# A nanobody against a helical face of an MftR C-terminal domain

The site on this MftR C-terminal domain-containing protein from Micrococcales posed a mixed chemical problem. Its helices presented aliphatic side chains and small alanine and glycine residues, interspersed with acidic and basic groups. Covering nonpolar surface is generally favorable, but taking water away from a nearby charge is costly unless the binder supplies a partner for it.

Target sequence: MGSPVPQEVSDELKRVVERWQQLPLDHALSRMPLAREVVQALADRVSGSRGRSHTEVPDLGPAVVMDQLTVMVHDVFVTEPDADPTDVVTALSGIRKGL

Starting nanobody (VHH): QLQLVESGGGLVQAGGSMRLSCAASRNFLFAQMGWHRQAPGKQRELVAKIFFSRTDYADSVKGRFTISRDNTKNTVYLQMNSLKVEDTAVYYCAAWKGKDRPSYWGQGTQVTVSS

In silico complex, binder last:
Amino acid sequence: MGSPVPQEVSDELKRVVERWQQLPLDHALSRMPLAREVVQALADRVSGSRGRSHTEVPDLGPAVVMDQLTVMVHDVFVTEPDADPTDVVTALSGIRKGL
Amino acid sequence: QLQLVESGGGLVQAGGSMRLSCAASRNFLFAQMGWHRQAPGKQRELVAKIFFSRTDYADSVKGRFTISRDNTKNTVYLQMNSLKVEDTAVYYCAAWKGKDRPSYWGQGTQVTVSS
């Protein structure tokens, strides 16, 4: 069984998570606003595709935010099977380059 | 598929200010957006780029130029203050779609700074 997440998205997500895990705590805290903005934008895309109101993704700290990112990336492709992976790759690459 | 249209260029005196706009034909929320410029006889160079709240600037414009965006208008701005003759160039709006080089370019808008 294959993941609904396209390979190029999965590869970039792995790079983001690995880079995040290498950050000292103070650095990760300084990058939380960027990470949370992207997670929120993906969450809003998912809720929009489901016809639901947007809900704020809770701030659960730097230990959780990469799991939140991973879930939201997965949910985009579950709710939009034909989505162009380029948008999500672009967002993930933007996070990685900002760490 | 994404079309970018610059506006706001023109003639300005050194020390003056100018605001460039770049209208996108569709939503660019997840894209990195930016401005490049090309002076006569020079290579095109990155001026500024923006991705969500993160901004980056060329050293030559830091403290003088500010990039911003309005997602509701699908528009990116470049506020240029303390302009110098050396800032004279054609300014191009650009968008990155997951690659190291821009995927889309506008047609450009001329900025001329007179002494």

Every structure here was computed, and every verdict on binding came from a prediction about the interface rather than a measurement. Residues are numbered sequentially along each chain, not by an antibody convention.

In the starting model, the binder's F30 in CDR1 and F51 and F52 in CDR2 lay against the helices, while S53 hydrogen-bonded to target E37. CDR3 reached target T86, D87, T90 and K97.

## CDR1 and the neighboring loops

The first candidate combined L to I at position 29, A to Y at position 31 and K to D at position 99. L29 had rested on target A41, while A31 and K99 had only grazed target T90 and K97, respectively. It ranked better than the start and became the running best.

Y31 lay against target T90 and hydrogen-bonded to D87, which also gained a salt bridge from binder R26. I29 hardly reached target A41. Binder G98 and D99 made backbone hydrogen bonds to target K97, with G98 giving up its bond to T90. The added polar pairing probably helped, though no replacement was isolated.

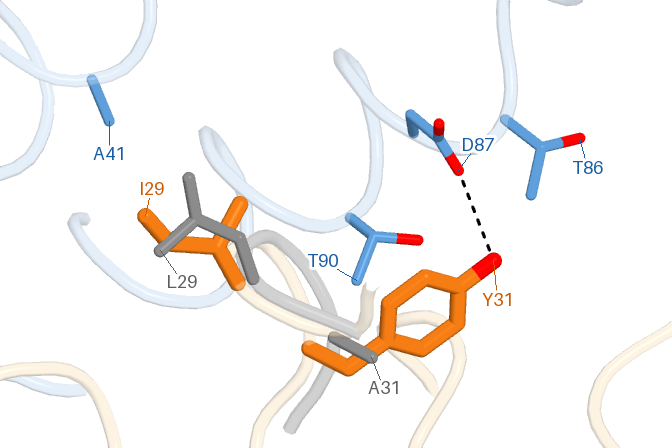
A to Y at position 31 and L to I at position 29, with old side chains gray, new ones orange, and target A41, T86, D87 and T90 blue. Each close-up shows one of several predicted models, with close polar atoms joined by dashes; the text counts only contacts that most of the models share.

Next came Y to P at position 31, F to D at position 51 and R to V at position 54. Y31 had engaged target D87 and T90, F51 had covered target L34, V38, A91 and G94, and R54 had leaned on target G98. Predicted affinity decreased sharply, and the candidate was dropped. No reliable binding arrangement emerged. A carboxylate on a nonpolar patch and a proline constraining CDR1 were both plausible causes.

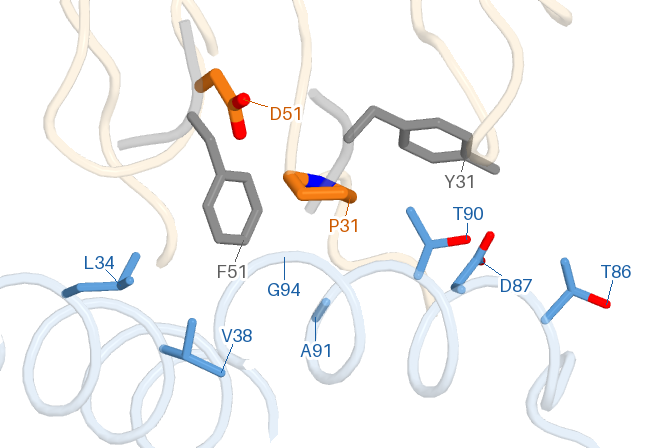
F to D at position 51 and Y to P at position 31, near target L34, V38, D87, T90, A91 and G94.

Another candidate carried R to L at position 54, K to N at position 97 and R to E at position 101. The binder's R54 had contacted target G98 and its K97 had contacted target T86, while R101 had no lasting partner. The set was predicted to strengthen binding and was carried forward.

N97 made a backbone hydrogen bond to target T90, L54 brushed target L34 and G98, and binder F51 reached target I95. E101 remained without a steady contact. The loops may have seated better, although the loss of positive charge could also have contributed.

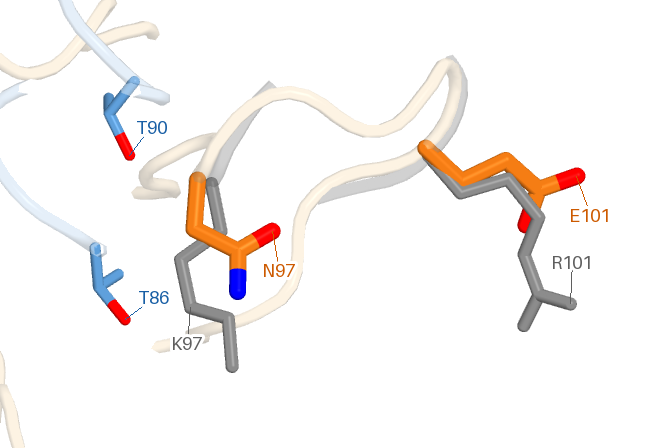
K to N at position 97 and R to E at position 101, with target T86 and T90.

F to L at position 51 was then tried with W to H at position 96 and D to Y at position 100. F51 had spanned target L34, V38, A91, G94 and I95, W96 had skimmed target T90, and D100 had formed a salt bridge with target K97. This candidate ranked far worse and was set aside.

L51 lay on target T90 instead of the nonpolar patch, and neither H96 nor Y100 held a contact. Binder F52 and L54 took over parts of the patch, while R26 and Y31 lost their target partners. The pattern suggested that the whole binder had shifted once the ring and the charge pair were gone.

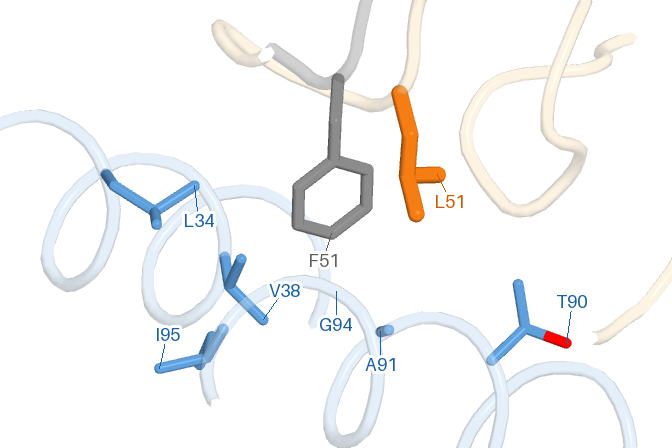
F to L at position 51, with target L34, V38, T90, A91, G94 and I95.

Within CDR1, Y to G at position 31 was paired with Q to S at position 32. Y31 had hydrogen-bonded to target D87 and rested on T90, whereas Q32 had no regular contact. The pair was predicted to stabilize the complex and joined the running best.

G31 only grazed target T90, S32 found no partner, and binder R26 lost its salt bridge to D87. In exchange, the backbones of binder F30 and target A91 hydrogen-bonded, and L54 settled on target L34. Smaller residues may have let the loop approach more closely. The tyrosine's contacts were evidently dispensable in this setting.

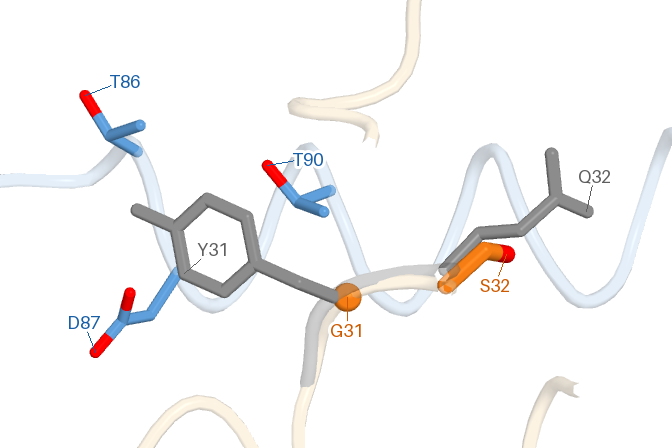
Y to G at position 31 and Q to S at position 32, with target T86, D87 and T90.

## CDR3 beside target T90

A single replacement followed, G to H at position 98. This binder glycine had made a backbone hydrogen bond to target K97. Predicted affinity increased, and the histidine was kept.

H98 preserved that bond, lay against target V89 and made a backbone hydrogen bond to T90, while binder N97 lost its own bond to that threonine. The gain could have come from side-chain packing or from a better-defined backbone, since glycine leaves a loop unusually flexible.

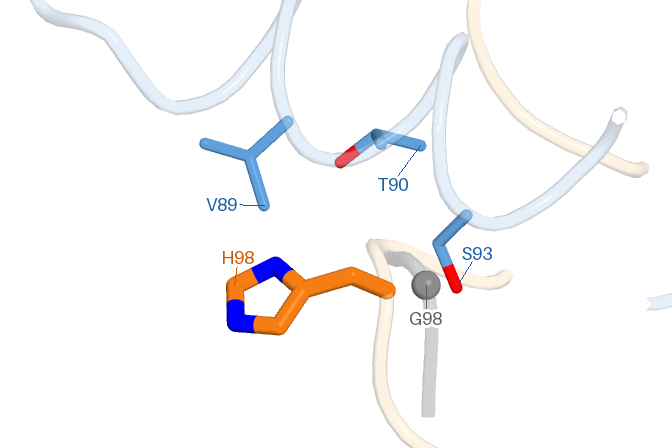
G to H at position 98, with target V89, T90 and S93.

## CDR1 and CDR2 across the helices

In CDR2, one candidate combined F to L at position 51, F to H at position 52 and S to F at position 53. F51 had covered the nonpolar patch, F52 had lain along target E37, V38 and A41, and S53 had hydrogen-bonded to E37 through backbone and side chain. The combination was expected to hurt badly and was discarded. The binder could not be placed with confidence, perhaps because it had lost nonpolar coverage and the serine hydroxyl together.

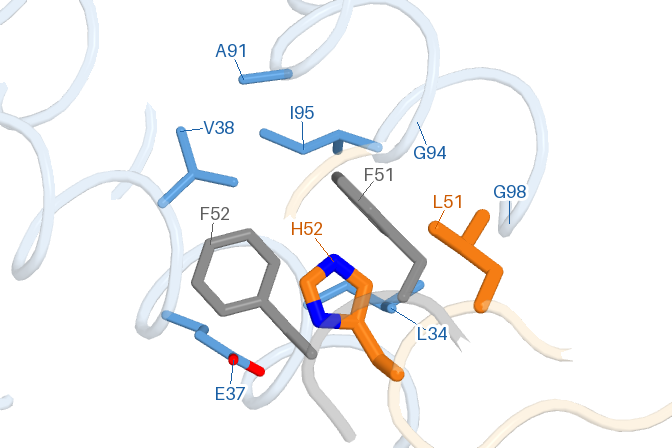
F to L at position 51 and F to H at position 52, near target L34, E37, V38, A91, G94 and I95.

The next replacements were F to N at position 30, S to G at position 53 and D to E at position 100. F30 had contacted target A41, L42, R45, D87 and A91, while S53 had paired with target E37 and D100 with target K97. Binding was predicted to weaken greatly, so the running best stood.

N30 retained only target A91, and G53 kept only the backbone bond to E37. E100 scarcely met target K97, although binder D99 gained a backbone bond to it. Asparagine probably could not fill the ring's space, and keeping a negative charge at position 100 did not guarantee a salt bridge.

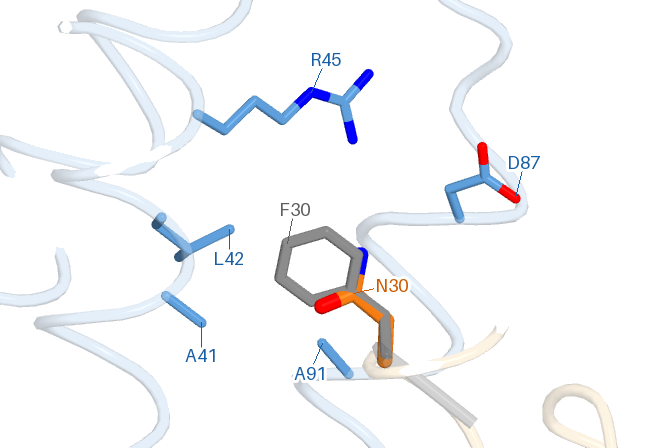
F to N at position 30, with target A41, L42, R45, D87 and A91.

F to N at position 52 came with L to I at position 54 and W to Q at position 96. On the target, F52 had covered E37, V38 and A41, L54 had met L34, and W96 had lightly touched T90. The candidate ranked far worse and was not kept. Its placement was too uncertain for contacts to explain the result, though the loss of aromatic bulk was a reasonable suspect.

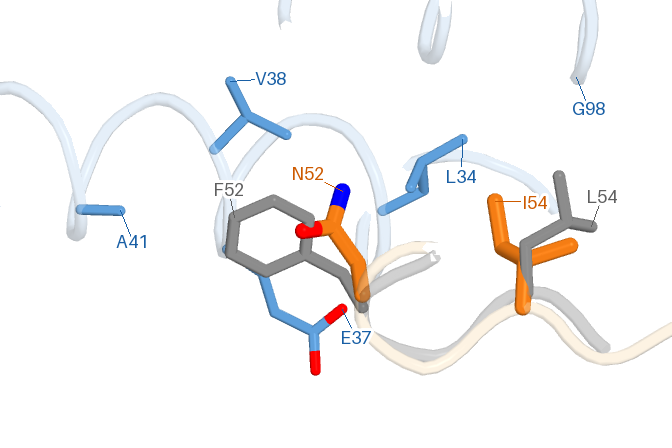
F to N at position 52 and L to I at position 54, overlaid on the earlier design's pose, with target L34, E37, V38, A41 and G98.

Another set comprised F to R at position 51, F to Y at position 52 and D to G at position 99. The phenylalanines had shared target V38 and covered the surface around it, while D99 had only brushed target K97. These replacements were predicted to destabilize the complex severely and were dropped. No dependable pose resulted. Arginine's charge likely suited the nonpolar patch poorly, and the milder tyrosine replacement could not be judged separately.

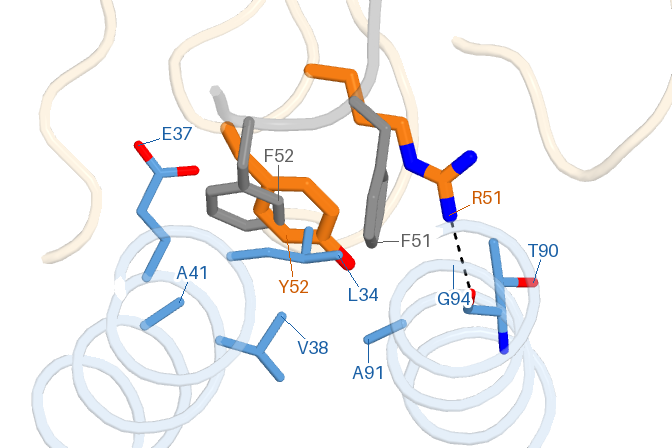
F to Y at position 52 and F to R at position 51, near target L34, E37, V38, A41, A91 and G94.

The following candidate had F to I at position 51, F to I at position 52 and L to F at position 54. The old rings had spanned the nonpolar patch and target E37 and A41, with L54 beside them on target L34. Predicted affinity fell steeply, leaving the running best unchanged. The model offered no trustworthy contacts. Because all the new residues were hydrophobic, shape probably mattered as well as nonpolar character.

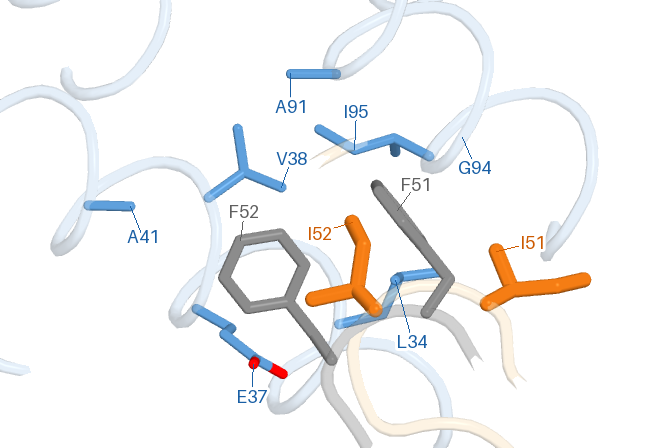
F to I at positions 52 and 51, with target L34, E37, V38, A41, A91, G94 and I95.

F to L at position 30, G to I at position 31 and F to G at position 51 were tried together. F30 had sat among target A41, L42, R45, D87 and A91, G31 had grazed target T90, and F51 had occupied the nonpolar patch. The result ranked far worse and was rejected. Its binding geometry was unresolved. Removing the rings may have left gaps, while isoleucine may have crowded CDR1.

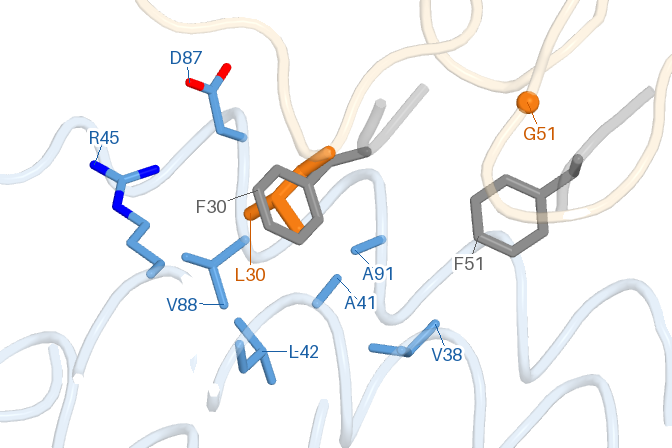
F to L at position 30 and F to G at position 51, near target V38, A41, L42, R45, D87 and A91.

Then came F to D at position 30 with L to F at position 54. F30 had reached from target A41, L42 and R45 across to D87 and A91, and L54 had rested on target L34. The pair was expected to hurt greatly and was not adopted.

D30 sat against target D87, bringing negative charges together. F54 spread over target P33, L34 and E37. Binder H98 lost its backbone bond to target T90, while D99 gained one to target K97. Repulsion and lost packing at position 30 plausibly outweighed anything the new ring offered.

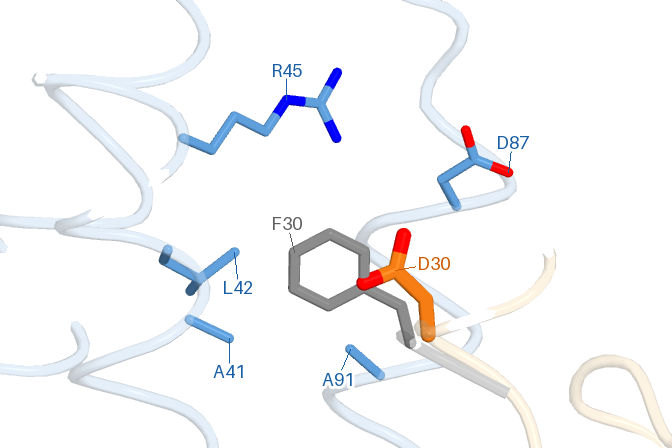
F to D at position 30, with target A41, L42, R45, D87 and A91.

L to F at position 54 also appeared alongside F to T at position 51. Both old residues had touched target L34, with F51 extending to V38, A91, G94 and I95. Binding was predicted to weaken sharply, and neither replacement was kept. No convincing placement was found. Threonine was probably too small and polar for the patch, but the effect of F54 alone remained unknown.

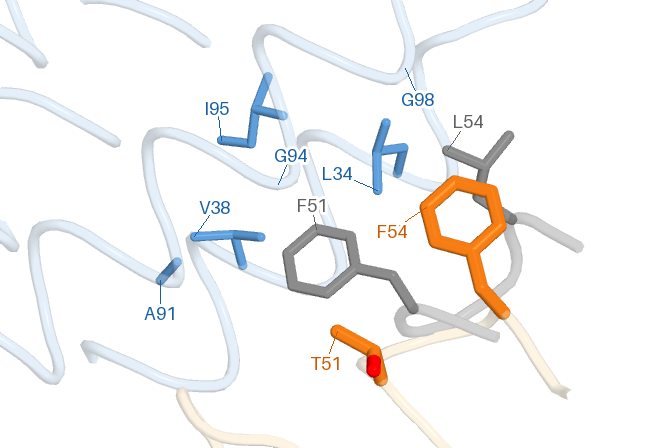
F to T at position 51 and L to F at position 54, with target L34, V38, A91, G94, I95 and G98.

## The CDR2 and CDR3 contacts

One candidate joined F to I at position 51, H to G at position 98 and D to N at position 100. F51 had covered the nonpolar patch, H98 had engaged target V89, T90 and K97, and D100 had paired with that lysine. It ranked far worse, and the running best stayed.

I51 only skimmed target T90, A91 and G94, binder G98 hardly met T90, and N100 had no stable partner. New contacts from binder F52, L54 and N97 to target A91, G98 and T86, respectively, did not compensate. Both loops appeared to have lost their footing.

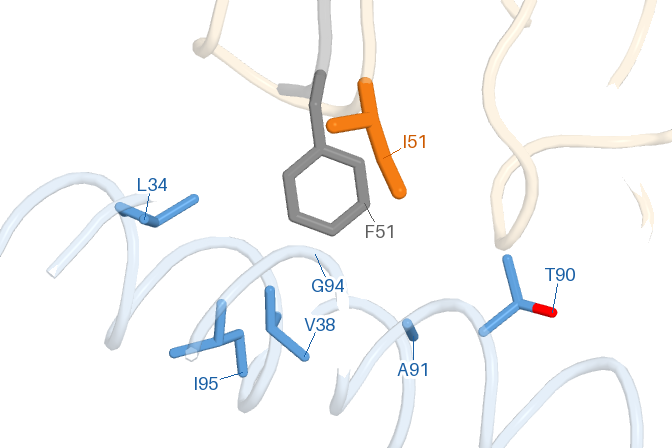
F to I at position 51, with target L34, V38, T90, A91, G94 and I95.

F to R at position 52 was tested alone, replacing the ring that had lain on target E37, V38 and A41. Predicted affinity decreased, so phenylalanine was retained.

R52 contacted target L34 and E37 but left V38 and A41, and binder L54 picked up target G98. No salt bridge to E37 appeared. The nearby opposite charge apparently did not repay the lost nonpolar packing.

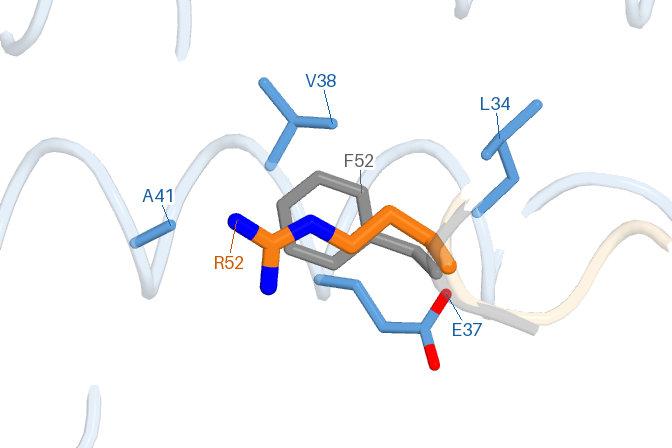
F to R at position 52, with target L34, E37, V38 and A41.

F to M at position 51 was combined with W to Q at position 96 and H to I at position 98. F51 had filled the patch around target V38 and A91, W96 had brushed target T90, and H98 had contacted target V89, T90 and K97. The set was predicted to destabilize the complex greatly and was discarded. There was no reliable pose to interpret. Flexible methionine may have been a poor substitute for a flat ring, but the CDR3 replacements could also have been responsible.

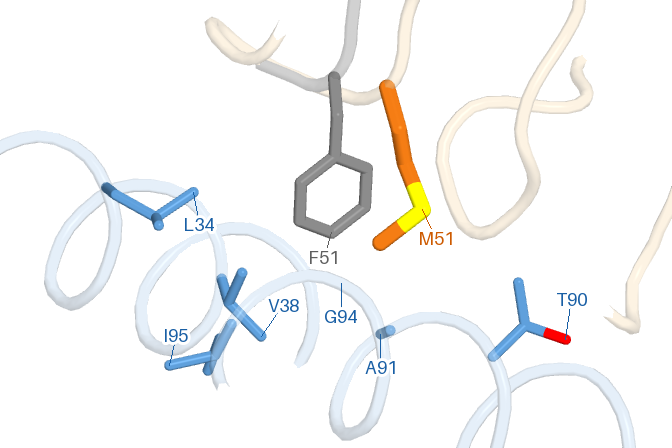
F to M at position 51, with target L34, V38, T90, A91, G94 and I95.

H to S at position 98 replaced a residue that had rested on target V89 and made backbone hydrogen bonds to target T90 and K97. Predicted affinity was essentially unchanged, and the running best kept histidine. S98 preserved the backbone bonds without the V89 contact, suggesting that histidine's earlier advantage over glycine lay mainly in backbone geometry.

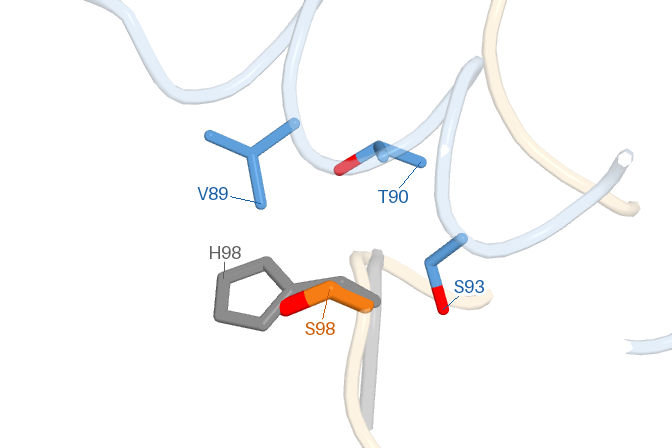
H to S at position 98, with target V89, T90 and S93.

## The interface as a whole

The overall best was the candidate that introduced G to H at position 98. It ranked far better than the start, and its interface was predicted with confidence. It differed from the starting nanobody by carrying I29, G31, S32, L54, N97, H98, D99 and E101.

Final sequence: QLQLVESGGGLVQAGGSMRLSCAASRNFIFGSMGWHRQAPGKQRELVAKIFFSLTDYADSVKGRFTISRDNTKNTVYLQMNSLKVEDTAVYYCAAWNHDDEPSYWGQGTQVTVSS

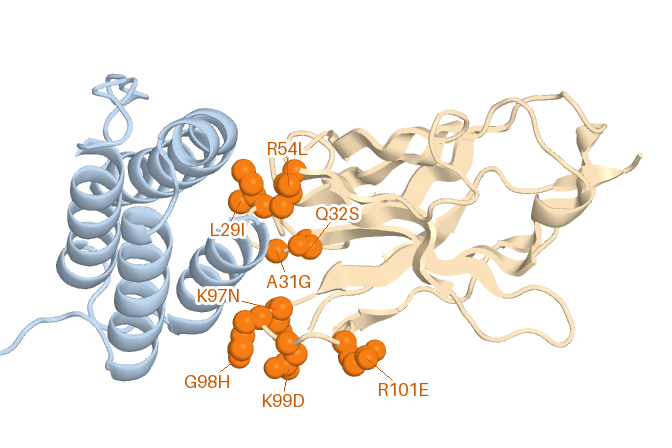
The whole final complex, with the target pale blue, the binder pale orange and side chains that differ from the start as orange spheres.

The predictions favored an aromatic core on the binder: F30 against target A41, L42, R45, D87 and A91, F51 across target L34, V38, A91, G94 and I95, and F52 along target E37, V38 and A41. Every candidate that replaced one of these rings ranked lower, although only position 52 was tested alone.

Around that core, the favored design had serine at binder position 53 to hydrogen-bond with target E37, leucine at 54 against target L34, and aspartate at 100 to pair with target K97. Small residues suited positions 31 and 32 together. At binder position 98, either histidine or serine supported the backbone bonds to target T90 and K97.

The predictions argued against putting charged, small or aliphatic side chains in place of the core rings, an acid at position 30 beside target D87, or glycine at binder position 98. They favored keeping the three phenylalanines and adjusting the loops around them.